Side-chain recognition between a minibinder and a bacterial HAD hydrolase family protein

The starting design is an 85-residue minibinder that lies against the N-terminal segment of a bacterial HAD hydrolase family protein and an adjoining surface patch. Every structure and binding effect described here is computed rather than measured.

Target sequence: MTEFSPLLERVRFAVFDFDGVFTDNRVWVNERGEESLAFSRSDGLGLRRLDEVGIRYLIVSLEKNPIVGARAKKLEVDCLQGVDDKLSVVRERARDLGVTLEDTAFVGNDINDAACLRAVGIPVVPADAWPEVRPLAQWVLSRPGGNGCVREFCDAVWEAQRA

Starting design: RRRPFILVRISDDGGITIQVQVSVSNDVLQIQMDFPPRDDRSGTQTDDDGNRITYRYDDDGNITVTVRVPADNDATYTEVFRKKR

Predicted complex (target, then binder):
């Protein structure tokens, strides 16, 4: 099987929101107020595929809960938490990498991602992204947040760029 | 004005699946068409909504895909998919 996508071939830098992308936006809370999140085991293998084809990537999140950093550490992904202005971070990191926004992908799911989705050349949303931001995407993933969308993104980019 | 996302998959038997996603109004329209293997190196299908996908190989093995989308003011999009090296 051979797969072609000029859009995916263009990706040089991928930025992921955390909530609603690596997670399904659900939180387990116990009687002591302690939070737990569920993650897809497959996402790490996807990120290793991006490594194989030389794609740079970053997690950027408004969320301040240390769960975000703990997960990013496990996945071996650079992560910036507590970021109010995600687009400024994306522009700065792309510049530092020598990559244009046209060659940058952003995977996000909600209104606080809208500025990034409008600005990047490869705007991507998971299957269950909120309706307000779905029209901003050029690529709507078939899998939802926290349940394979990150792996799906990574596999597709890897398939388009390996060879 | 964003260009559509177009993905072409060619199976081992020569069948072609073309997936298209195009922004229309406040949503993203998703179109998929499966083309059986053909000797004449081209194919056209139109779905019930009038979306039309045409593909055609050139002599170098590149594939040109043309997509007509009635819901997007009858816009036509053309993309060339070059053979990988």
């Amino acid at each position: 099987m051979t797969e072609f996508s000029p859009l995916l071939e263009r990706v040089r830098f991928a930025v992921f929101d955390f909530d609603g992308v690596f997670t399904d936006n659900r939180v387990w809370v116990n009687e002591r107020g302690e939070e737990s999140l569920a993650f897809s085991r497959s996402d790490g293998l996807g990120l290793r595929r991006l490594d194989e084809v030389g794609i740079r990537y970053l997690i950027v999140s408004l969320e301040k809960n240390p769960i975000v950093g703990a997960r990013a550490k496990k996945l071996e992904v650079d992560c910036l938490q507590g970021v109010d202005d995600k687009l400024s971070v994306v522009r700065e990191r792309a510049r530092d990498l020598g990559v244009t926004l046209e060659d940058t992908a952003f995977v996000g799911n909600d209104i606080n991602d809208a500025a990034c989705l409008r600005a990047v050349g490869i705007p991507v949303v998971p299957a269950d992204a909120w309706p307000e931001v779905r029209p901003l995407a050029q690529w709507v993933l078939s899998r939802p947040g926290g349940n394979g969308c990150v792996r799906e993104f990574c596999d597709a980019v890897w398939e388009a760029q390996r060879a | 004005r964003r260009r559509p996302f177009i993905l072409v998959r060619i199976s081992d038997d020569g069948g072609i699946t073309i997936q298209v996603q195009v922004s229309v109004s406040n949503d993203v329209l998703q179109i998929q068409m499966d083309f059986p293997p053909r000797d004449d190196r081209s194919g056209t299908q139109t779905d019930d909504d009038g979306n039309r996908i045409t593909y055609r190989y050139d002599d170098d093995g590149n594939i040109t895909v043309t997509v007509r989308v009635p819901a997007d003011n009858d816009a036509t999009y053309t993309e060339v998919f070059r053979k990988k090296r």

The binder's first strand pairs with the target's N-terminal strand, through backbone hydrogen bonds from V8 to target F4 and from I10 to target T2. Binder V8, I10 and F81 gather around target F4, while binder R9 forms a salt bridge with target E3. Binder F5 nestles against target L7, L8, Q138 and W139. On the adjoining patch, binder R2, Q21 and S23 hydrogen-bond to the target's backbone, and binder D27 pairs with target R134.

Each mutant is compared with the parent sequence, the best design so far, from which it is made. All substitutions are in the binder.

1. Probably, I10V with S23N leaves predicted binding about as tight as before. Valine keeps isoleucine's backbone bond to target T2 and its contact with target F4. Asparagine retains serine's hydrogen bond to the backbone of target P135 and adds one to target A137. The extra bond brings the pair no evident advantage, and the parent sequence stays.

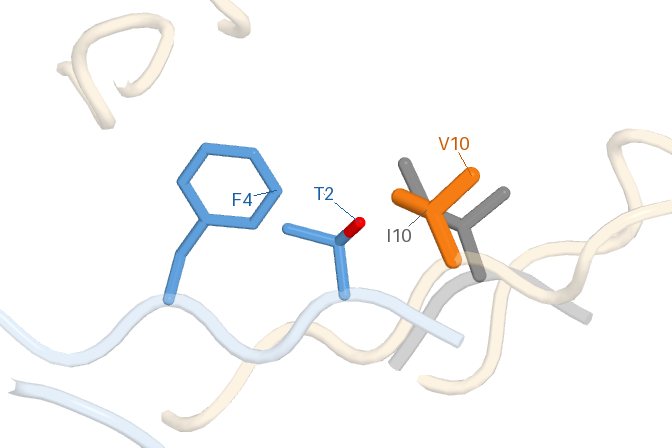
I10V beside target T2 and F4, with the old side chain gray, the new one orange and target residues blue. In every panel, a dashed line is a polar contact in that particular model; the description keeps to bonds found in a majority of the models.

2. Introducing I6N and L7Y is predicted to lower binding sharply. In the parent sequence, I6 only grazes target F4, S5 and P6, while binder L7 rests against target E3. The mutant cannot be placed reliably on the target and is dropped. Asparagine favors strands less than isoleucine does and may unsettle this one, although the bulkier tyrosine could also be responsible.

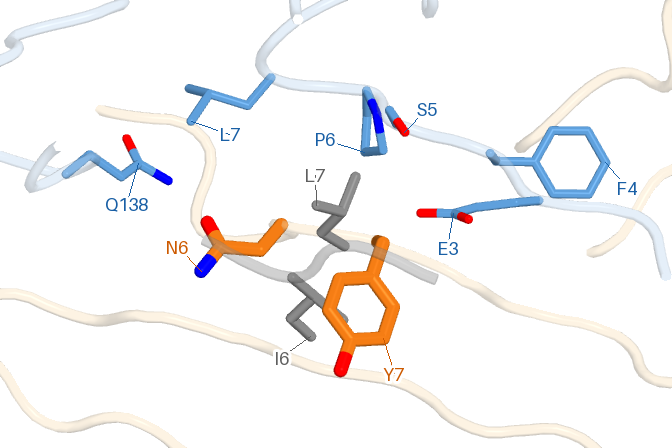
I6N and L7Y with target E3, F4, S5, P6, L7 and Q138.

3. All told, the R3Y, V8E and S25D mutant is expected to bind far more weakly. Beforehand, the backbone of binder R3 bonds to target Q138, V8 lies against target F4, and S25 has no lasting contact. No dependable binding arrangement emerges afterward, and the mutant is discarded. Burying a carboxylate beside a phenyl ring would be costly, but that effect is not separated from the other two changes.

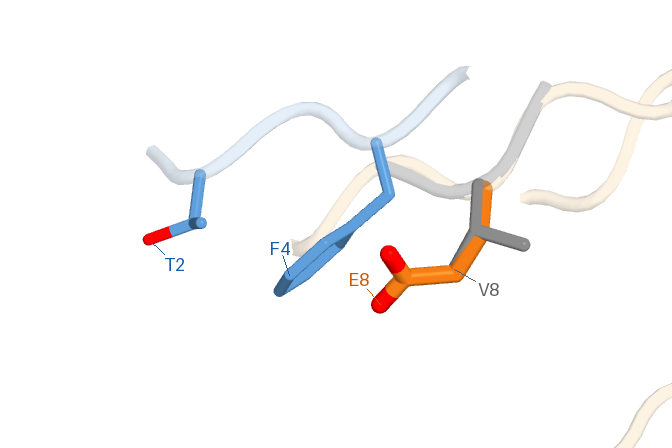
V8E near target T2 and F4, with the mutant laid onto the parent's pose.

4. The V8I, I10V and D12A mutant, set against the parent sequence, is a roughly equivalent binder in the model. Binder I8 and V10 preserve the strand pairing and the contact with target F4, suggesting that either branched residue suits these positions. Alanine gives up the bond from D12 to the backbone of target M1 without obvious net cost. The parent sequence is retained.

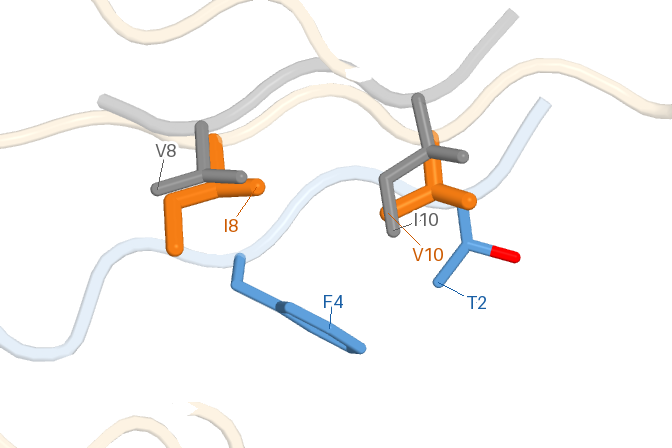
V8I and I10V alongside target T2 and F4.

5. With I10V and Q21N, predicted binding improves over the parent sequence. Binder V10 again keeps its contacts with target T2 and F4. In the second strand, Q21 touches target V140 and bonds to its backbone, whereas the shorter N21 only brushes target Q138, W139 and V140. Binder Q30 takes over both interactions, and the backbone of binder V28 gains a bond to target R134. The shorter amide may make room for the third strand, though neither substitution is tested alone. Both are carried forward.

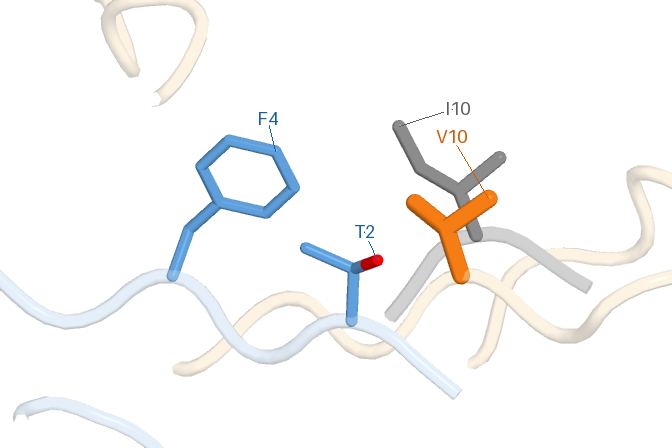
I10V next to target T2 and F4.

6. Applied to the parent sequence, S11Y and Q19D favor computed binding. Serine in the first strand scarcely reaches target M1, but tyrosine settles against it, and aromatic rings are good partners for methionine. Binder position 19 has no persistent target contact in either form. The new packing is a plausible explanation, but the gain belongs to the pair, and both are kept.

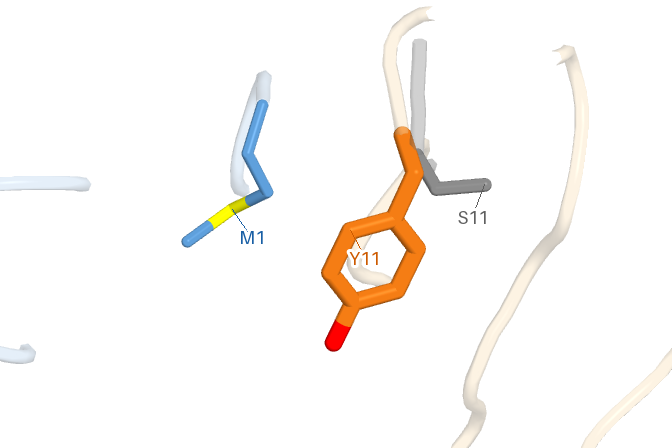
S11Y beside target M1.

7. L7F with R9K probably leaves the binder holding the target far less tightly, according to the prediction. Phenylalanine extends leucine's contact with target E3 to target F4 and S5. Lysine still lies against target M1 and E3 but lacks arginine's salt bridge to the latter. The lost charge pair or crowding by the ring may outweigh the added contact, and neither substitution is kept.

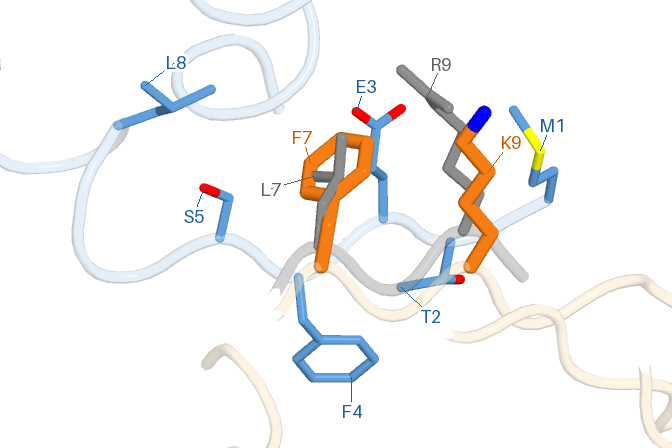
L7F and R9K with target M1, T2, E3, F4, S5 and L8.

8. Introducing I6T and R9V is expected to lower binding greatly. Binder I6 has only glancing contact with target F4 and S5, whereas R9 lies along target M1 and E3. The mutant finds no convincing placement and is set aside. Valine cannot form the salt bridge to target E3, which fits the previous result, although R9 changes alongside another residue both times.

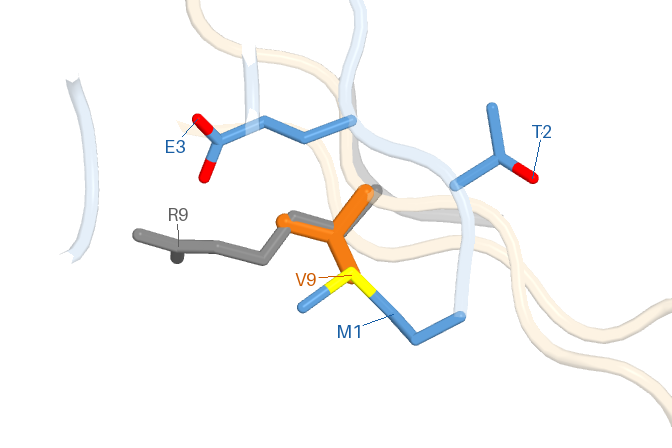
R9V near target M1, T2 and E3, with the mutant laid onto the parent's pose.

9. All told, the I6N, V8M and N26V mutant binds much more weakly in the model. The binder also sits differently. Where V8 pairs with target F4, M8 contacts target W28 and S36 and pairs with the backbone of target L37. Binder position 6 moves from the edge of target F4 and S5 to skim target E34 and S36, and position 26 loses its faint contact with target P131 and P135. The changes may undermine the original strand pairing, and none is retained.

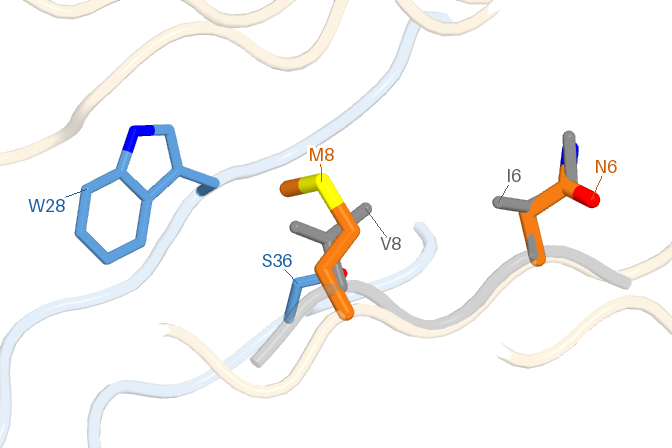
V8M and I6N near target W28 and S36, with the old binder laid onto the new pose.

10. The V28N and K84R mutant, set against the parent sequence, is a weaker predicted binder. Binder N28 keeps valine's contacts with target R134 and V140 and adds a bond to the backbone of target A137. Binder R2 and S23 also gain bonds to the target's backbone, though R2 leaves target Q138. Near the binder's C terminus, arginine keeps the salt bridge to target E9 but loses lysine's packing against target T2 and F4 and its bonds to the backbone of target E3 and A160. Those losses may outweigh the gains, and the parent sequence stands.

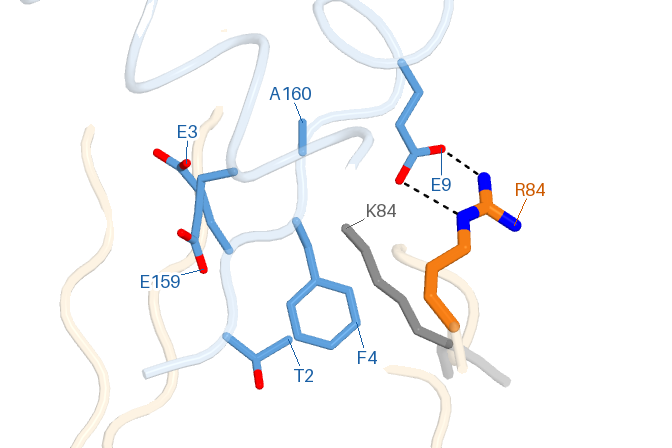
K84R with target T2, E3, F4, E9, E159 and A160.

11. With L7V and D12F, modelled binding deteriorates steeply. Binder L7 normally leans on target E3, and D12 bonds to the backbone of target M1. Valine has less reach, and a phenyl ring cannot make that bond. Since mutant 4 tolerates losing the bond, the shorter side chain or the added bulk seems a likelier cause, but there is no trustworthy complex to inspect. Both substitutions are dropped.

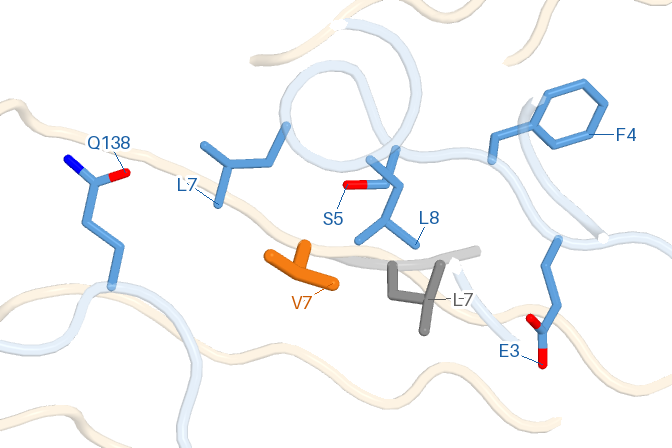
L7V with target E3, F4, S5, L7, L8 and Q138.

12. Applied to the parent sequence, F5Y and I63V strongly disfavor predicted binding. Binder F5 sits among target L7, L8, Q138 and W139, while I63, in the sixth strand, just reaches target F4. The mutant has no well-defined placement and is rejected. The hollow around F5 may lack space or a partner for a hydroxyl, although shortening I63 could also disturb the binder's own packing.

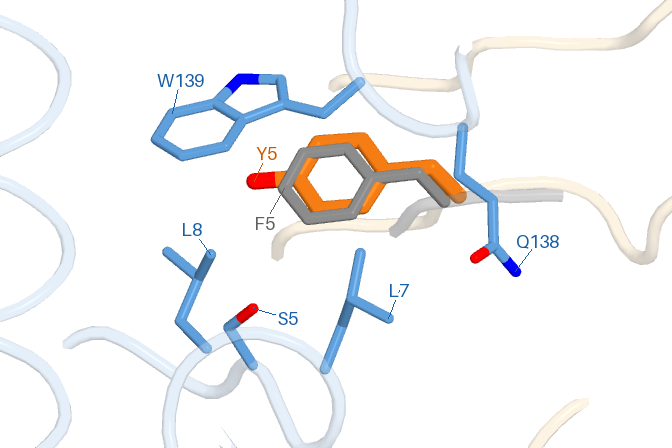
F5Y among target S5, L7, L8, Q138 and W139.

13. Together, G15S, S23N and S25P are expected to leave the binder holding the target more tightly. Binder S23 now only skims target P135 and A137, whereas asparagine bonds to the backbone of both. Binder V28 also gains packing against target R134 and P135. Positions 15 and 25 make no sustained contact before or after, though proline may stiffen its loop. S23N makes the same bonds in mutant 1 without a net gain, so its companions or the altered parent may matter. All three are carried forward.

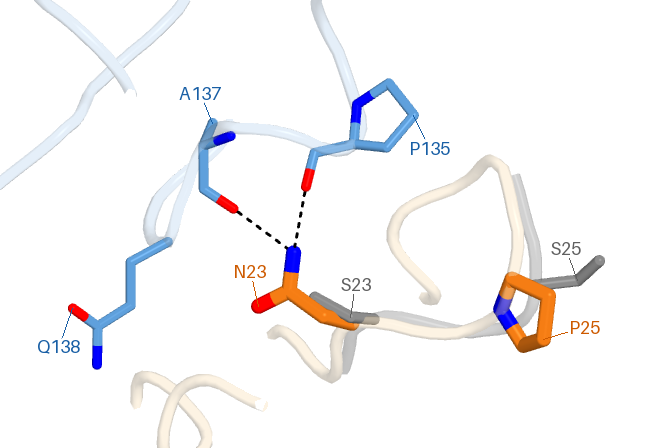
S23N and S25P near target P135, A137 and Q138.

14. Introducing R2M, I6A and F81D lowers computed binding severely. Arginine bonds to the backbone of target L117 and touches target P123 and Q138, while methionine only rests against target A137 and Q138. Alanine, like isoleucine, grazes target F4 and S5. Aspartate still meets target F4 and P6, but offers these nonpolar residues a charge in place of a ring. Binder I63 gains contact with target F4, while binder K84 loses both that contact and its salt bridge to target E9. Several of these changes could be costly, and the mutant is discarded.

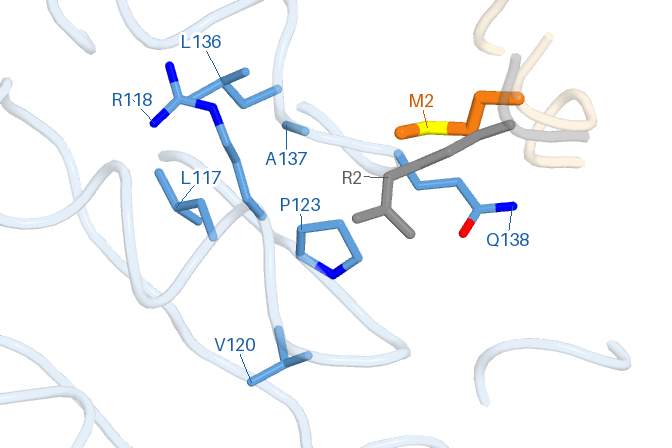
R2M with target L117, R118, V120, P123, L136, A137 and Q138.

15. All told, the E79F mutant is predicted to bind more strongly. Glutamate in the seventh strand lies at the fringe of target P6, and phenylalanine makes no consistent target contact, so direct contacts do not explain the gain. Elsewhere, the backbone of binder I6 gains a bond to target S5, binder I63 meets target F4, and binder K84 meets target T2. Phenylalanine may steady the binder's sheet and so help position these residues. It joins the parent sequence.

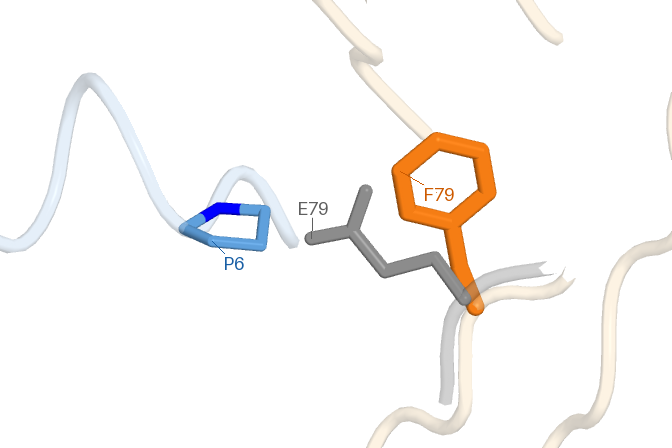
E79F near target P6.

16. The R2F and V8F mutant, set against the parent sequence, is a far weaker binder in the model. Binder F2 still touches target Q138, but loses arginine's contact with target P123 and its hydrogen bond, now to the backbone of target L136. Binder F8 keeps valine's pairing and packing with target F4. However, binder V10 loses touch with that residue, and binder K84 loses its contact with target T2 and its bond to target E3. The larger ring at position 8 may displace its neighbors, though R2F could contribute as well. Neither is kept.

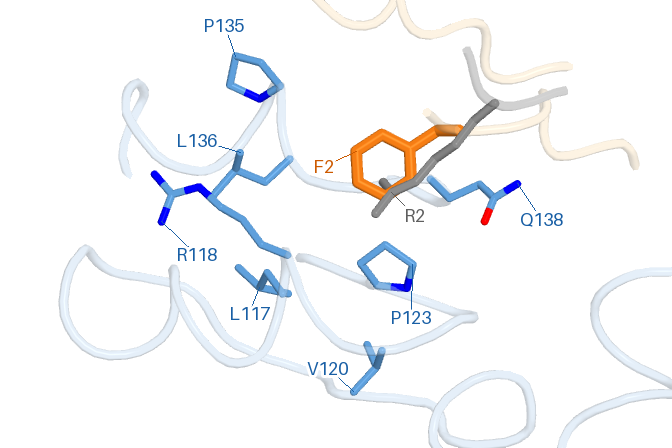
R2F with target L117, R118, V120, P123, P135, L136 and Q138.

The best design overall is mutant 15, which carries I10V, S11Y, G15S, Q19D, Q21N, S23N, S25P and E79F. Its interface is modelled with confidence, and it is predicted to bind far better than the starting design.

Final design: RRRPFILVRVYDDGSITIDVNVNVPNDVLQIQMDFPPRDDRSGTQTDDDGNRITYRYDDDGNITVTVRVPADNDATYTFVFRKKR

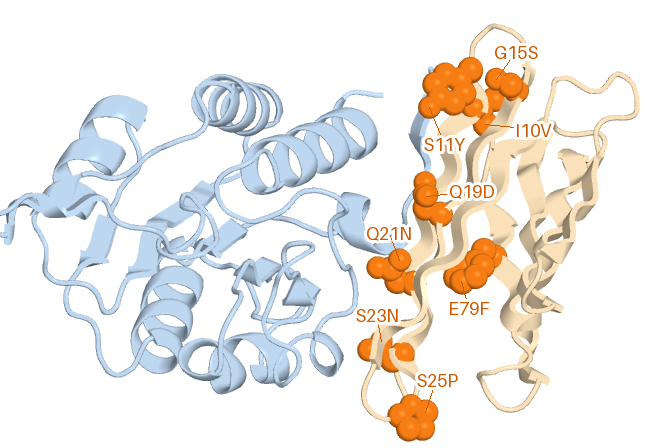
The final complex, with the target pale blue, the binder pale orange and side chains that differ from the start as orange spheres.

The predictions favor a binder that pairs a strand with the target's N terminus and surrounds target F4. This calls for valine or isoleucine at binder positions 8 and 10, supported by I63, F81 and K84. Along the pairing strand, the favored side chains are phenylalanine at 5 for the hollow by target W139, isoleucine at 6, leucine at 7, arginine at 9 for target E3, and tyrosine at 11 for target M1. The adjoining patch exposes target backbone, which suits hydrogen-bonding side chains such as binder R2, N21, N23 and Q30. Phenylalanine at binder position 79 helps, apparently indirectly.

The predictions argue against charge or extra bulk at binder position 8, an acid at 81, a ring hydroxyl at 5, and replacing I6, L7 or the basic residues R2, R9 and K84, even conservatively. Each of these cautions is inferred from mutants that carry more than one substitution.